# Antibody Fv variants against the molybdopterin synthase sulfur carrier subunit

The target was the molybdopterin synthase sulfur carrier subunit from Pseudomonadota.

Target sequence: MARVVSISSKVRDLTGGLDAFDVEAATVRGLIRALEAKFPGLGDLVENEMSLAIDGEIHQDAMLEPLSPGSEVVLIPRISGG

Starting Fv, numbered sequentially along each chain: VH: EVQLVQSGAEVKKPGASVKVSCKASGYTFTSYLIHWVRQAPGQGLEWIGGIGPKRGKAYYRRKFQGRVTMTADTSTSTVYMELSSLRSEDTAVYYCAREDWRRLGFDYWGQGTLVTVSS VL: DVQVTQSPSSLSASVGDRVTITCRSSESLRDSEGTDLLSWYLHKPGKAPQLLIYEASKRASGVPDRFSGSGSGTDFTLTISSLQPEDFATYYCQQSYTVAPTFGQGTKVEIK

In silico complex, binder last:
Amino acid sequence: MARVVSISSKVRDLTGGLDAFDVEAATVRGLIRALEAKFPGLGDLVENEMSLAIDGEIHQDAMLEPLSPGSEVVLIPRISGG
Amino acid sequence: EVQLVQSGAEVKKPGASVKVSCKASGYTFTSYLIHWVRQAPGQGLEWIGGIGPKRGKAYYRRKFQGRVTMTADTSTSTVYMELSSLRSEDTAVYYCAREDWRRLGFDYWGQGTLVTVSS
Amino acid sequence: DVQVTQSPSSLSASVGDRVTITCRSSESLRDSEGTDLLSWYLHKPGKAPQLLIYEASKRASGVPDRFSGSGSGTDFTLTISSLQPEDFATYYCQQSYTVAPTFGQGTKVEIK
């Protein structure tokens, strides 16, 4: 299980107000797919507008990154140009 | 329409390197992963590695670590795979393939590039 | 390290036959949303592989209804309900659950 966390209002709009939730995935691409399945539109939002901090490290273009059991994934709005 | 067009066949000697290109068209290049898969004569499909084309971050099967390099050029919508220190068992058809993170299957494939390694 | 193993390695069949191919994974391919990350491909000599099935049971665009996928967790099946002349090929399953996608060893479907 990965713990997904975000304070973004766009994320909250798609999750029905949830700032944190759990997802079972072994890779970032599996995580993003699972986010889209759980909350329609969230996978697209993440892919297009967000970066991931995985266990405190910021990743851009992270689709093939592995996830460890118990990883924390923070969804961070991208700065323009990114 | 989505297309992946690969460079032509190559004949190489043992110890050389080969660089195969895969030019994408008909879709937003930076929104999809590109993977490389090979098939040696009489063998099944073997995944080599994959690349995220926005930043060029690549991941390789452990067997190929240290011999393969994948790069992406967003200005030409082209991915490259370079395999070094070639051996006869590297003789194969090499395919590039697109993966949509929404489905995680390889939905479009290049036509394949035959690489022959012979002394 | 997730491995997928197909059975049988080859089979002989006639046009019109029902063909069943199995794929067994060393670990579950099911995510927290209940989706199984298993795909099936058709591969003919001289051609690129073709995606038939994704998410264990969903047909890719343009794939005829005679192809169906079933199963969950670790055990998966590709069924061809009525084999056509163009279906003689090698079939591969593939897991996409881990960073390194893995292909089964293939099942060659030959004309009897």

All structures and binding effects described here were predicted by a model, and none should be taken as an experimental result.

## The light-chain loops, CDR-H3 and CDR-H2

The first mutant, L:S32N, ranked lower than the starting design and was dropped (H: and L: mark the binder's heavy and light chains, and target residues have no prefix). In CDR-L1, L:S32 had rested against V23 and E24 and hydrogen-bonded to the E24 backbone. The mutant could not be placed reliably on the target, but the longer asparagine may have been unable to preserve that close approach.

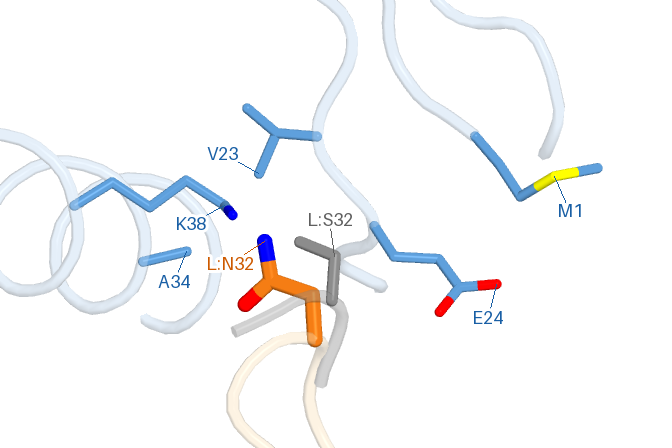
L:S32N near target V23, E24, A34 and K38, with the old side chain in gray, the new one in orange and target residues in blue. Only one of the repeated predictions is pictured each time, with dashes for its possible hydrogen bonds; the text follows the consensus of the predictions, so the two can differ.

H:W101R, in CDR-H3, was predicted to destabilize the complex. The tryptophan had covered a broad patch formed by I32, R33, E36, G43, D44, E47 and M63, and no dependable binding geometry emerged without it. Although several of those residues are acidic, a flexible arginine probably could not replace the wide, flat surface of the indole ring.

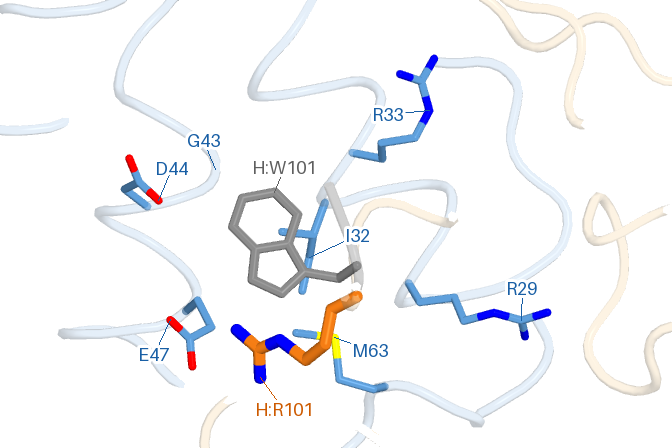
H:W101R laid onto the earlier design's pose, among target R29, I32, R33, G43, D44, E47 and M63.

Computed binding was essentially unchanged by H:G56A in CDR-H2. Glycine and alanine both only grazed D61, so the added methyl group seemed to be tolerated without finding anything useful to contact. The glycine was retained.

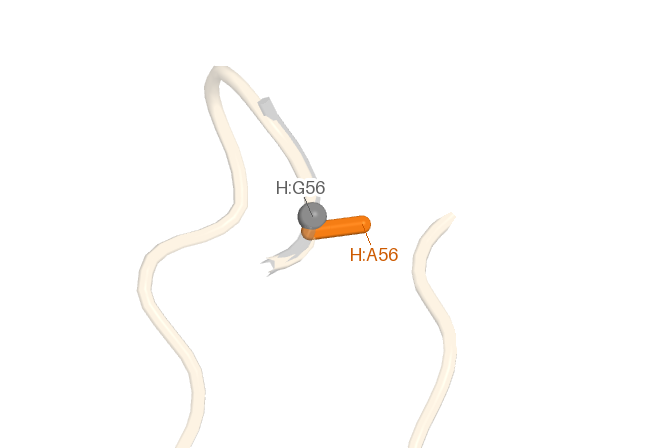
H:G56A, with no target residue close enough to be drawn.

The CDR-L3 mutant L:Y97R was a poorer predicted binder. The tyrosine had formed a hydrogen bond with E24 and leaned on A26, whereas the model was unsure how the arginine mutant would sit. Arginine could in principle pair with E24, so the result suggested that the shape of the ring mattered more here than a complementary charge.

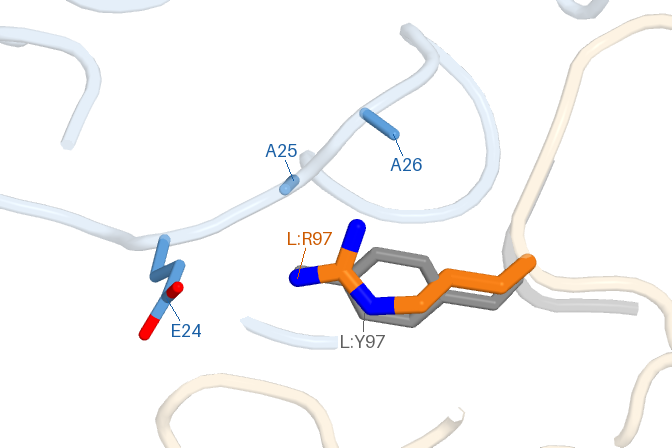
L:Y97R beside target E24, A25 and A26.

Computed binding also went down with H:E99R. This CDR-H3 glutamate had made a salt bridge with R29, and the charge reversal left the complex without a trustworthy pose. The likely cause was that an attraction to R29 had become a repulsion between arginines. The starting design remained the best design so far.

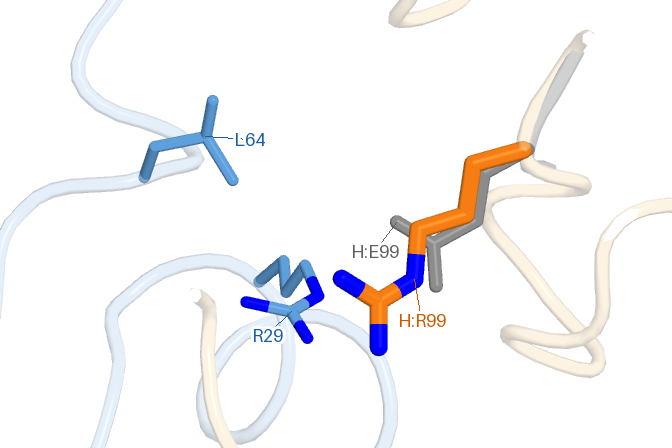
H:E99R superimposed on the earlier design's pose, with target R29 and L64.

## In and around CDR-H2 and CDR-H1

H:R55K ranked higher and became the best design so far. The CDR-H2 arginine had contacted Q60 and D61, with a hydrogen bond to Q60 and another from its backbone to D61. Lysine kept the packing and backbone bond at D61 but gave up Q60. The contacts alone did not explain the gain, though the slimmer lysine may have been easier to accommodate while keeping a positive charge near D61.

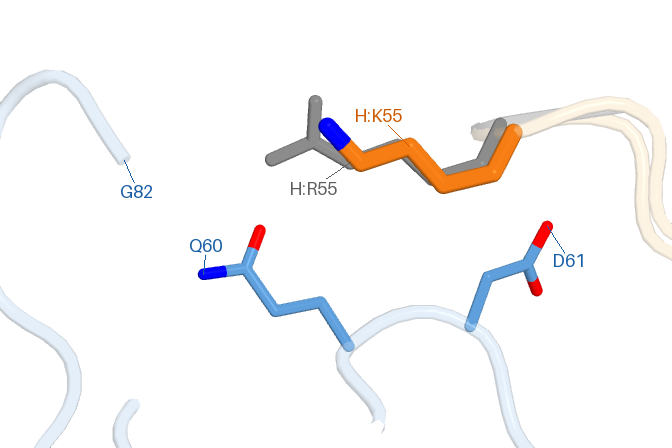
H:R55K with target Q60, D61 and G82.

H:S31F, in CDR-H1, was a far poorer predicted binder than the H:R55K design on which it was built. The serine had made only marginal contact with E47, and the phenylalanine mutant had no well-defined placement. A bulky, nonpolar ring may have crowded this polar edge of the site.

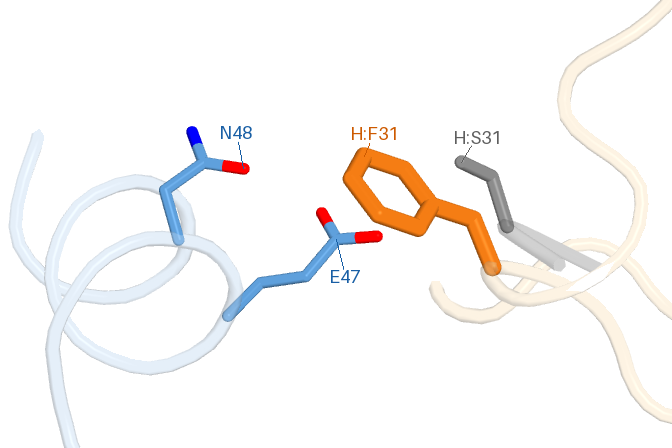
H:S31F laid onto the earlier design's pose, near target E47 and N48.

H:G50L was predicted to destabilize the complex severely. The glycine, at the start of CDR-H2, had been just within reach of L64, and the leucine version could not be positioned with confidence. Leucine against leucine might look attractive, but there was probably no room for a side chain that large. Neither this substitution nor H:S31F was kept.

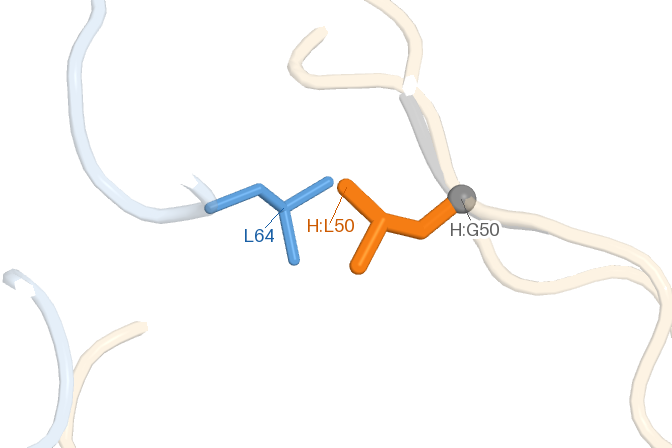
H:G50L overlaid on the earlier design's pose, next to target L64.

## CDR-L3 and CDR-L1

With L:S96K, computed binding went down sharply. The backbone of this CDR-L3 serine had hydrogen-bonded to R29, while the mutant's contacts were too uncertain to read. Lysine has the same backbone, so the trouble plausibly came from bringing a long, positively charged side chain close to the target's arginine.

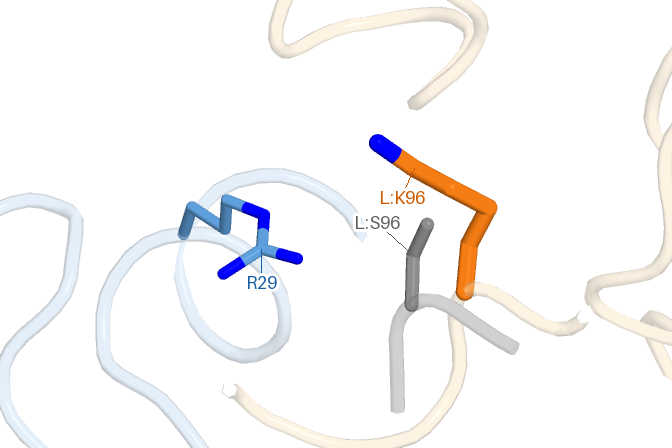
L:S96K next to target R29.

L:E33L ranked lower, leaving H:R55K as the only substitution carried forward to this point. The CDR-L1 glutamate had lain along the helical residues A34, A37 and K38 and formed a salt bridge with K38. No reliable arrangement was found for the leucine mutant. Leucine might suit the alanines, but that apparently could not make up for losing the charge pair.

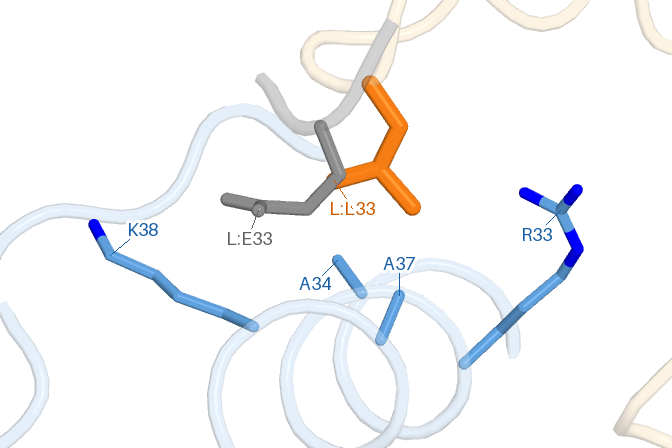
L:E33L alongside target R33, A34, A37 and K38.

## CDR-H2 and the light-chain contacts around A25

H:P53L was predicted to stabilize the complex and was added to the best design so far. Like the proline before it, the leucine only brushed D61. Elsewhere in CDR-H2, H:K55 gained a hydrogen bond to Q60, and H:K54 no longer sat close to the like charge of R78. The benefit therefore appeared indirect, perhaps because removing the proline's backbone constraint let the loop settle differently.

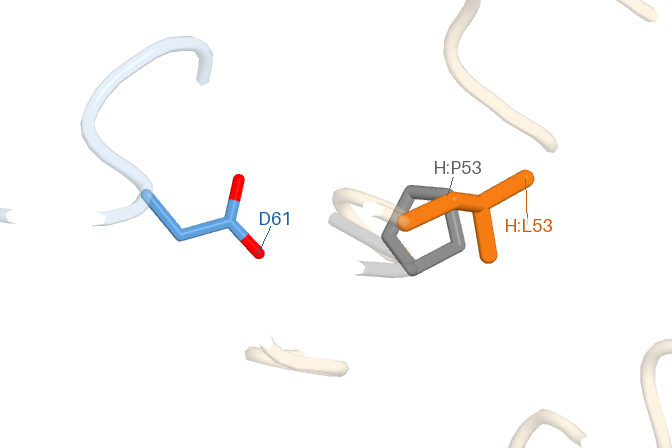
H:P53L near target D61.

L:D31L was a better predicted binder and was also carried forward. The CDR-L1 aspartate had formed a salt bridge with R33, whereas leucine nestled among A25, G30, R33 and A34. In addition, L:Y97 came into contact with A25 and H:K54 gained a hydrogen bond to the E47 backbone, although H:K54 was again close to R78. Alanine, glycine and the aliphatic stem of arginine offer a largely nonpolar surface, and covering it seemed to be worth more than the salt bridge. It may have helped that R33 still had an acidic partner in L:E55.

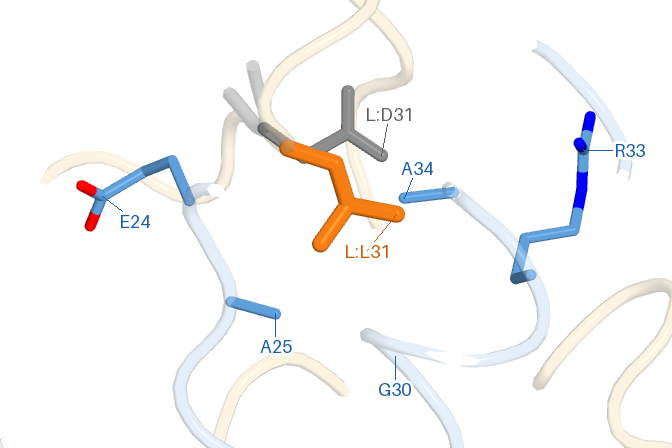
L:D31L among target E24, A25, G30, R33 and A34.

L:Y97V ranked far lower than the best design so far and was discarded. The tyrosine had hydrogen-bonded to E24 and lain against A25 and A26, but valine scarcely reached A26 and T27. Nearby, L:V99 lost its contact with T27. Together with L:Y97R, this suggested that the site favored tyrosine's combination of reach, flat ring and polar tip, which neither replacement fully supplied.

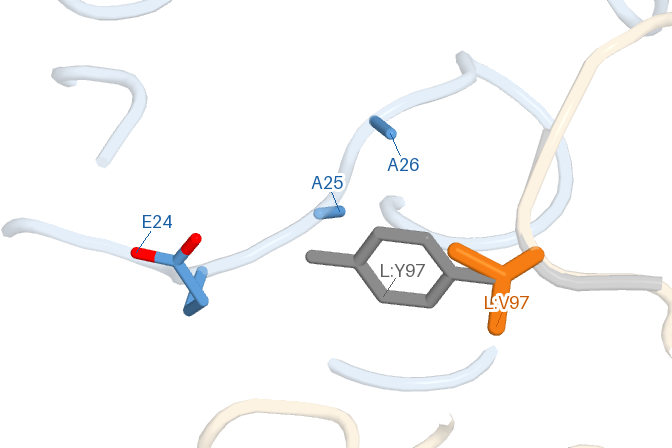
L:Y97V with target E24, A25 and A26.

## CDR-H3 and the target helices

Computed binding went up with H:L104I, which became the best design so far. Isoleucine sat against R29 and R33 just as leucine had, and the differences lay elsewhere. H:H35 gained contact with L64, while E47 acquired a hydrogen bond from H:W101 and a salt bridge with H:R102. The hydrogen bonds from H:K54 to the E47 backbone and from the L:T98 backbone to R29 were lost. Moving the side chain's branch point may have shifted CDR-H3 into a better fit with E47.

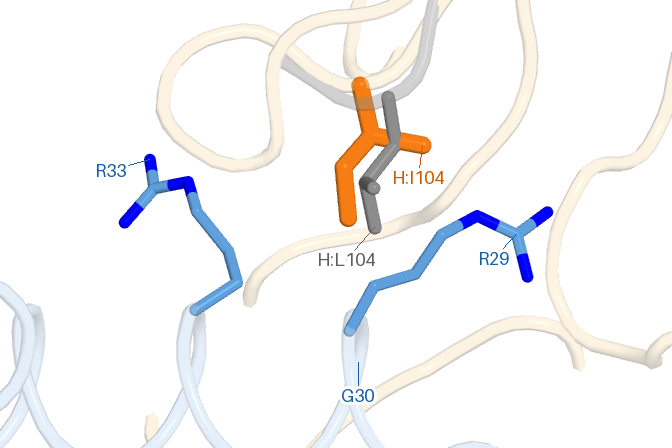
H:L104I beside target R29, G30 and R33.

H:R102E was predicted to destabilize the complex and was not kept. The arginine had formed salt bridges with D44 and E47, whereas glutamate made only a glancing contact with R33. Its neighbor H:W101 lost both its packing against R33 and its hydrogen bond to E47, although the L:T98 backbone bond to R29 returned. The acidic patch probably repelled the glutamate, disturbing the adjacent tryptophan as well.

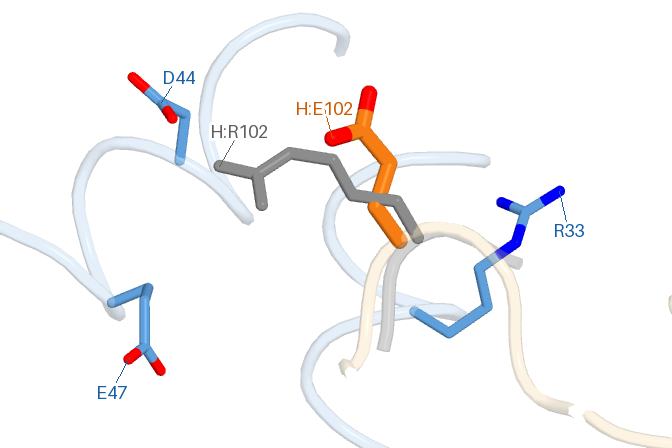
H:R102E with target R33, D44 and E47.

## The target loops around L64 and T27

H:L33V ranked about level with the best design so far, and the leucine stayed. Either residue at this CDR-H1 position touched M63 and L64. With valine, H:H35 lost its contact with L64, H:W101 traded R33 for R29, and the L:T98 backbone regained its hydrogen bond to R29. The smaller aliphatic side chain seemed adequate for this hydrophobic patch, with the surrounding changes roughly cancelling.

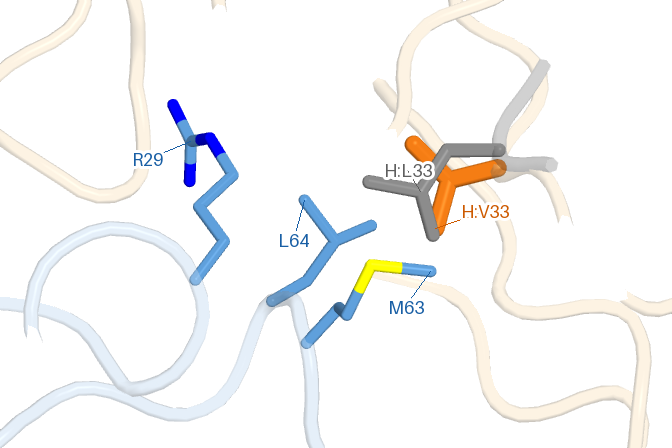
H:L33V near target R29, M63 and L64.

H:Y59F, in CDR-H2, made no appreciable difference to computed binding and was not adopted. Phenylalanine preserved the ring's contacts with L64 and E65 but lacked the hydrogen bond to E65. That bond apparently added little, possibly because E65 was already paired with H:K57.

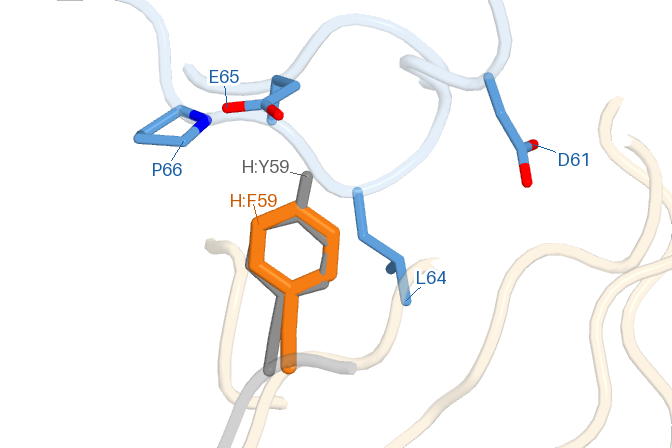
H:Y59F among target D61, L64, E65 and P66.

L:T98P was a much poorer predicted binder and was set aside. The CDR-L3 threonine had only skimmed T27 and R29 in the best design so far, yet the proline mutant gave no credible pose. Proline restricts the backbone and removes its amide hydrogen, so it may have distorted the loop that presented L:S96, L:Y97 and L:V99 to the target.

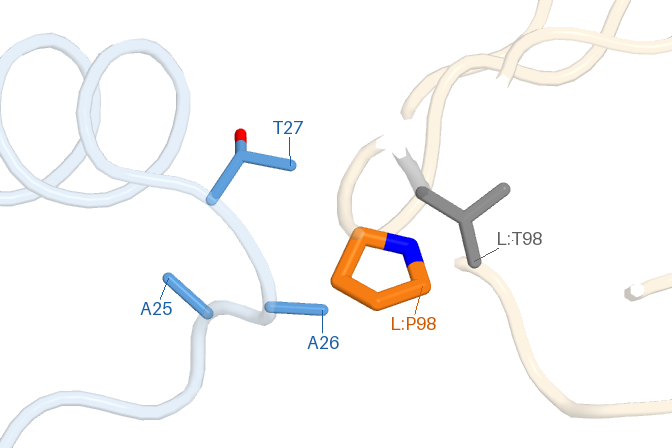
L:T98P laid onto the earlier design's pose, with target A25, A26 and T27.

## The whole interface

The best design overall combined H:P53L, H:R55K, H:L104I and L:D31L. It ranked far higher than the starting design, and its interface was predicted with confidence.

Final Fv: VH: EVQLVQSGAEVKKPGASVKVSCKASGYTFTSYLIHWVRQAPGQGLEWIGGIGLKKGKAYYRRKFQGRVTMTADTSTSTVYMELSSLRSEDTAVYYCAREDWRRIGFDYWGQGTLVTVSS VL: DVQVTQSPSSLSASVGDRVTITCRSSESLRLSEGTDLLSWYLHKPGKAPQLLIYEASKRASGVPDRFSGSGSGTDFTLTISSLQPEDFATYYCQQSYTVAPTFGQGTKVEIK

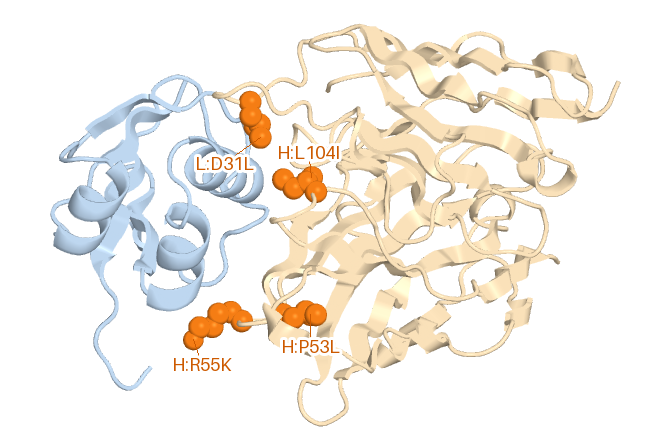
The whole final complex, with the target in pale blue, the binder in pale orange and the side chains that differ from the start as orange spheres.

Against the target's helices, the predictions favored a large aromatic residue at H:W101, supported by complementary charges. These were H:E99 opposite R29, L:E33 opposite K38, and H:R102 opposite D44 and E47. L:E55 also paired with R33, though it was never varied. Nonpolar fit counted too: leucine at L:31 was preferred to a salt-bridging aspartate, and isoleucine at H:104 to leucine.

Along V23 to T27, the predictions favored the small, hydrogen-bonding L:S32 and the aromatic L:Y97. Along Q60 to E65, they favored lysine at H:55 and leucine at H:53, in a loop that held D61 through backbone hydrogen bonds. There was some latitude around L64, where leucine or valine served at H:33 and tyrosine or phenylalanine at H:59.

The changes to avoid, by these predictions, were reversing or removing the charges at H:E99, H:R102 and L:E33, and giving up the rings of H:W101 and L:Y97. Large side chains at H:S31, H:G50 and L:S96 and proline at L:T98 were strongly disfavored, even though the original side chains there had little direct contact with the target.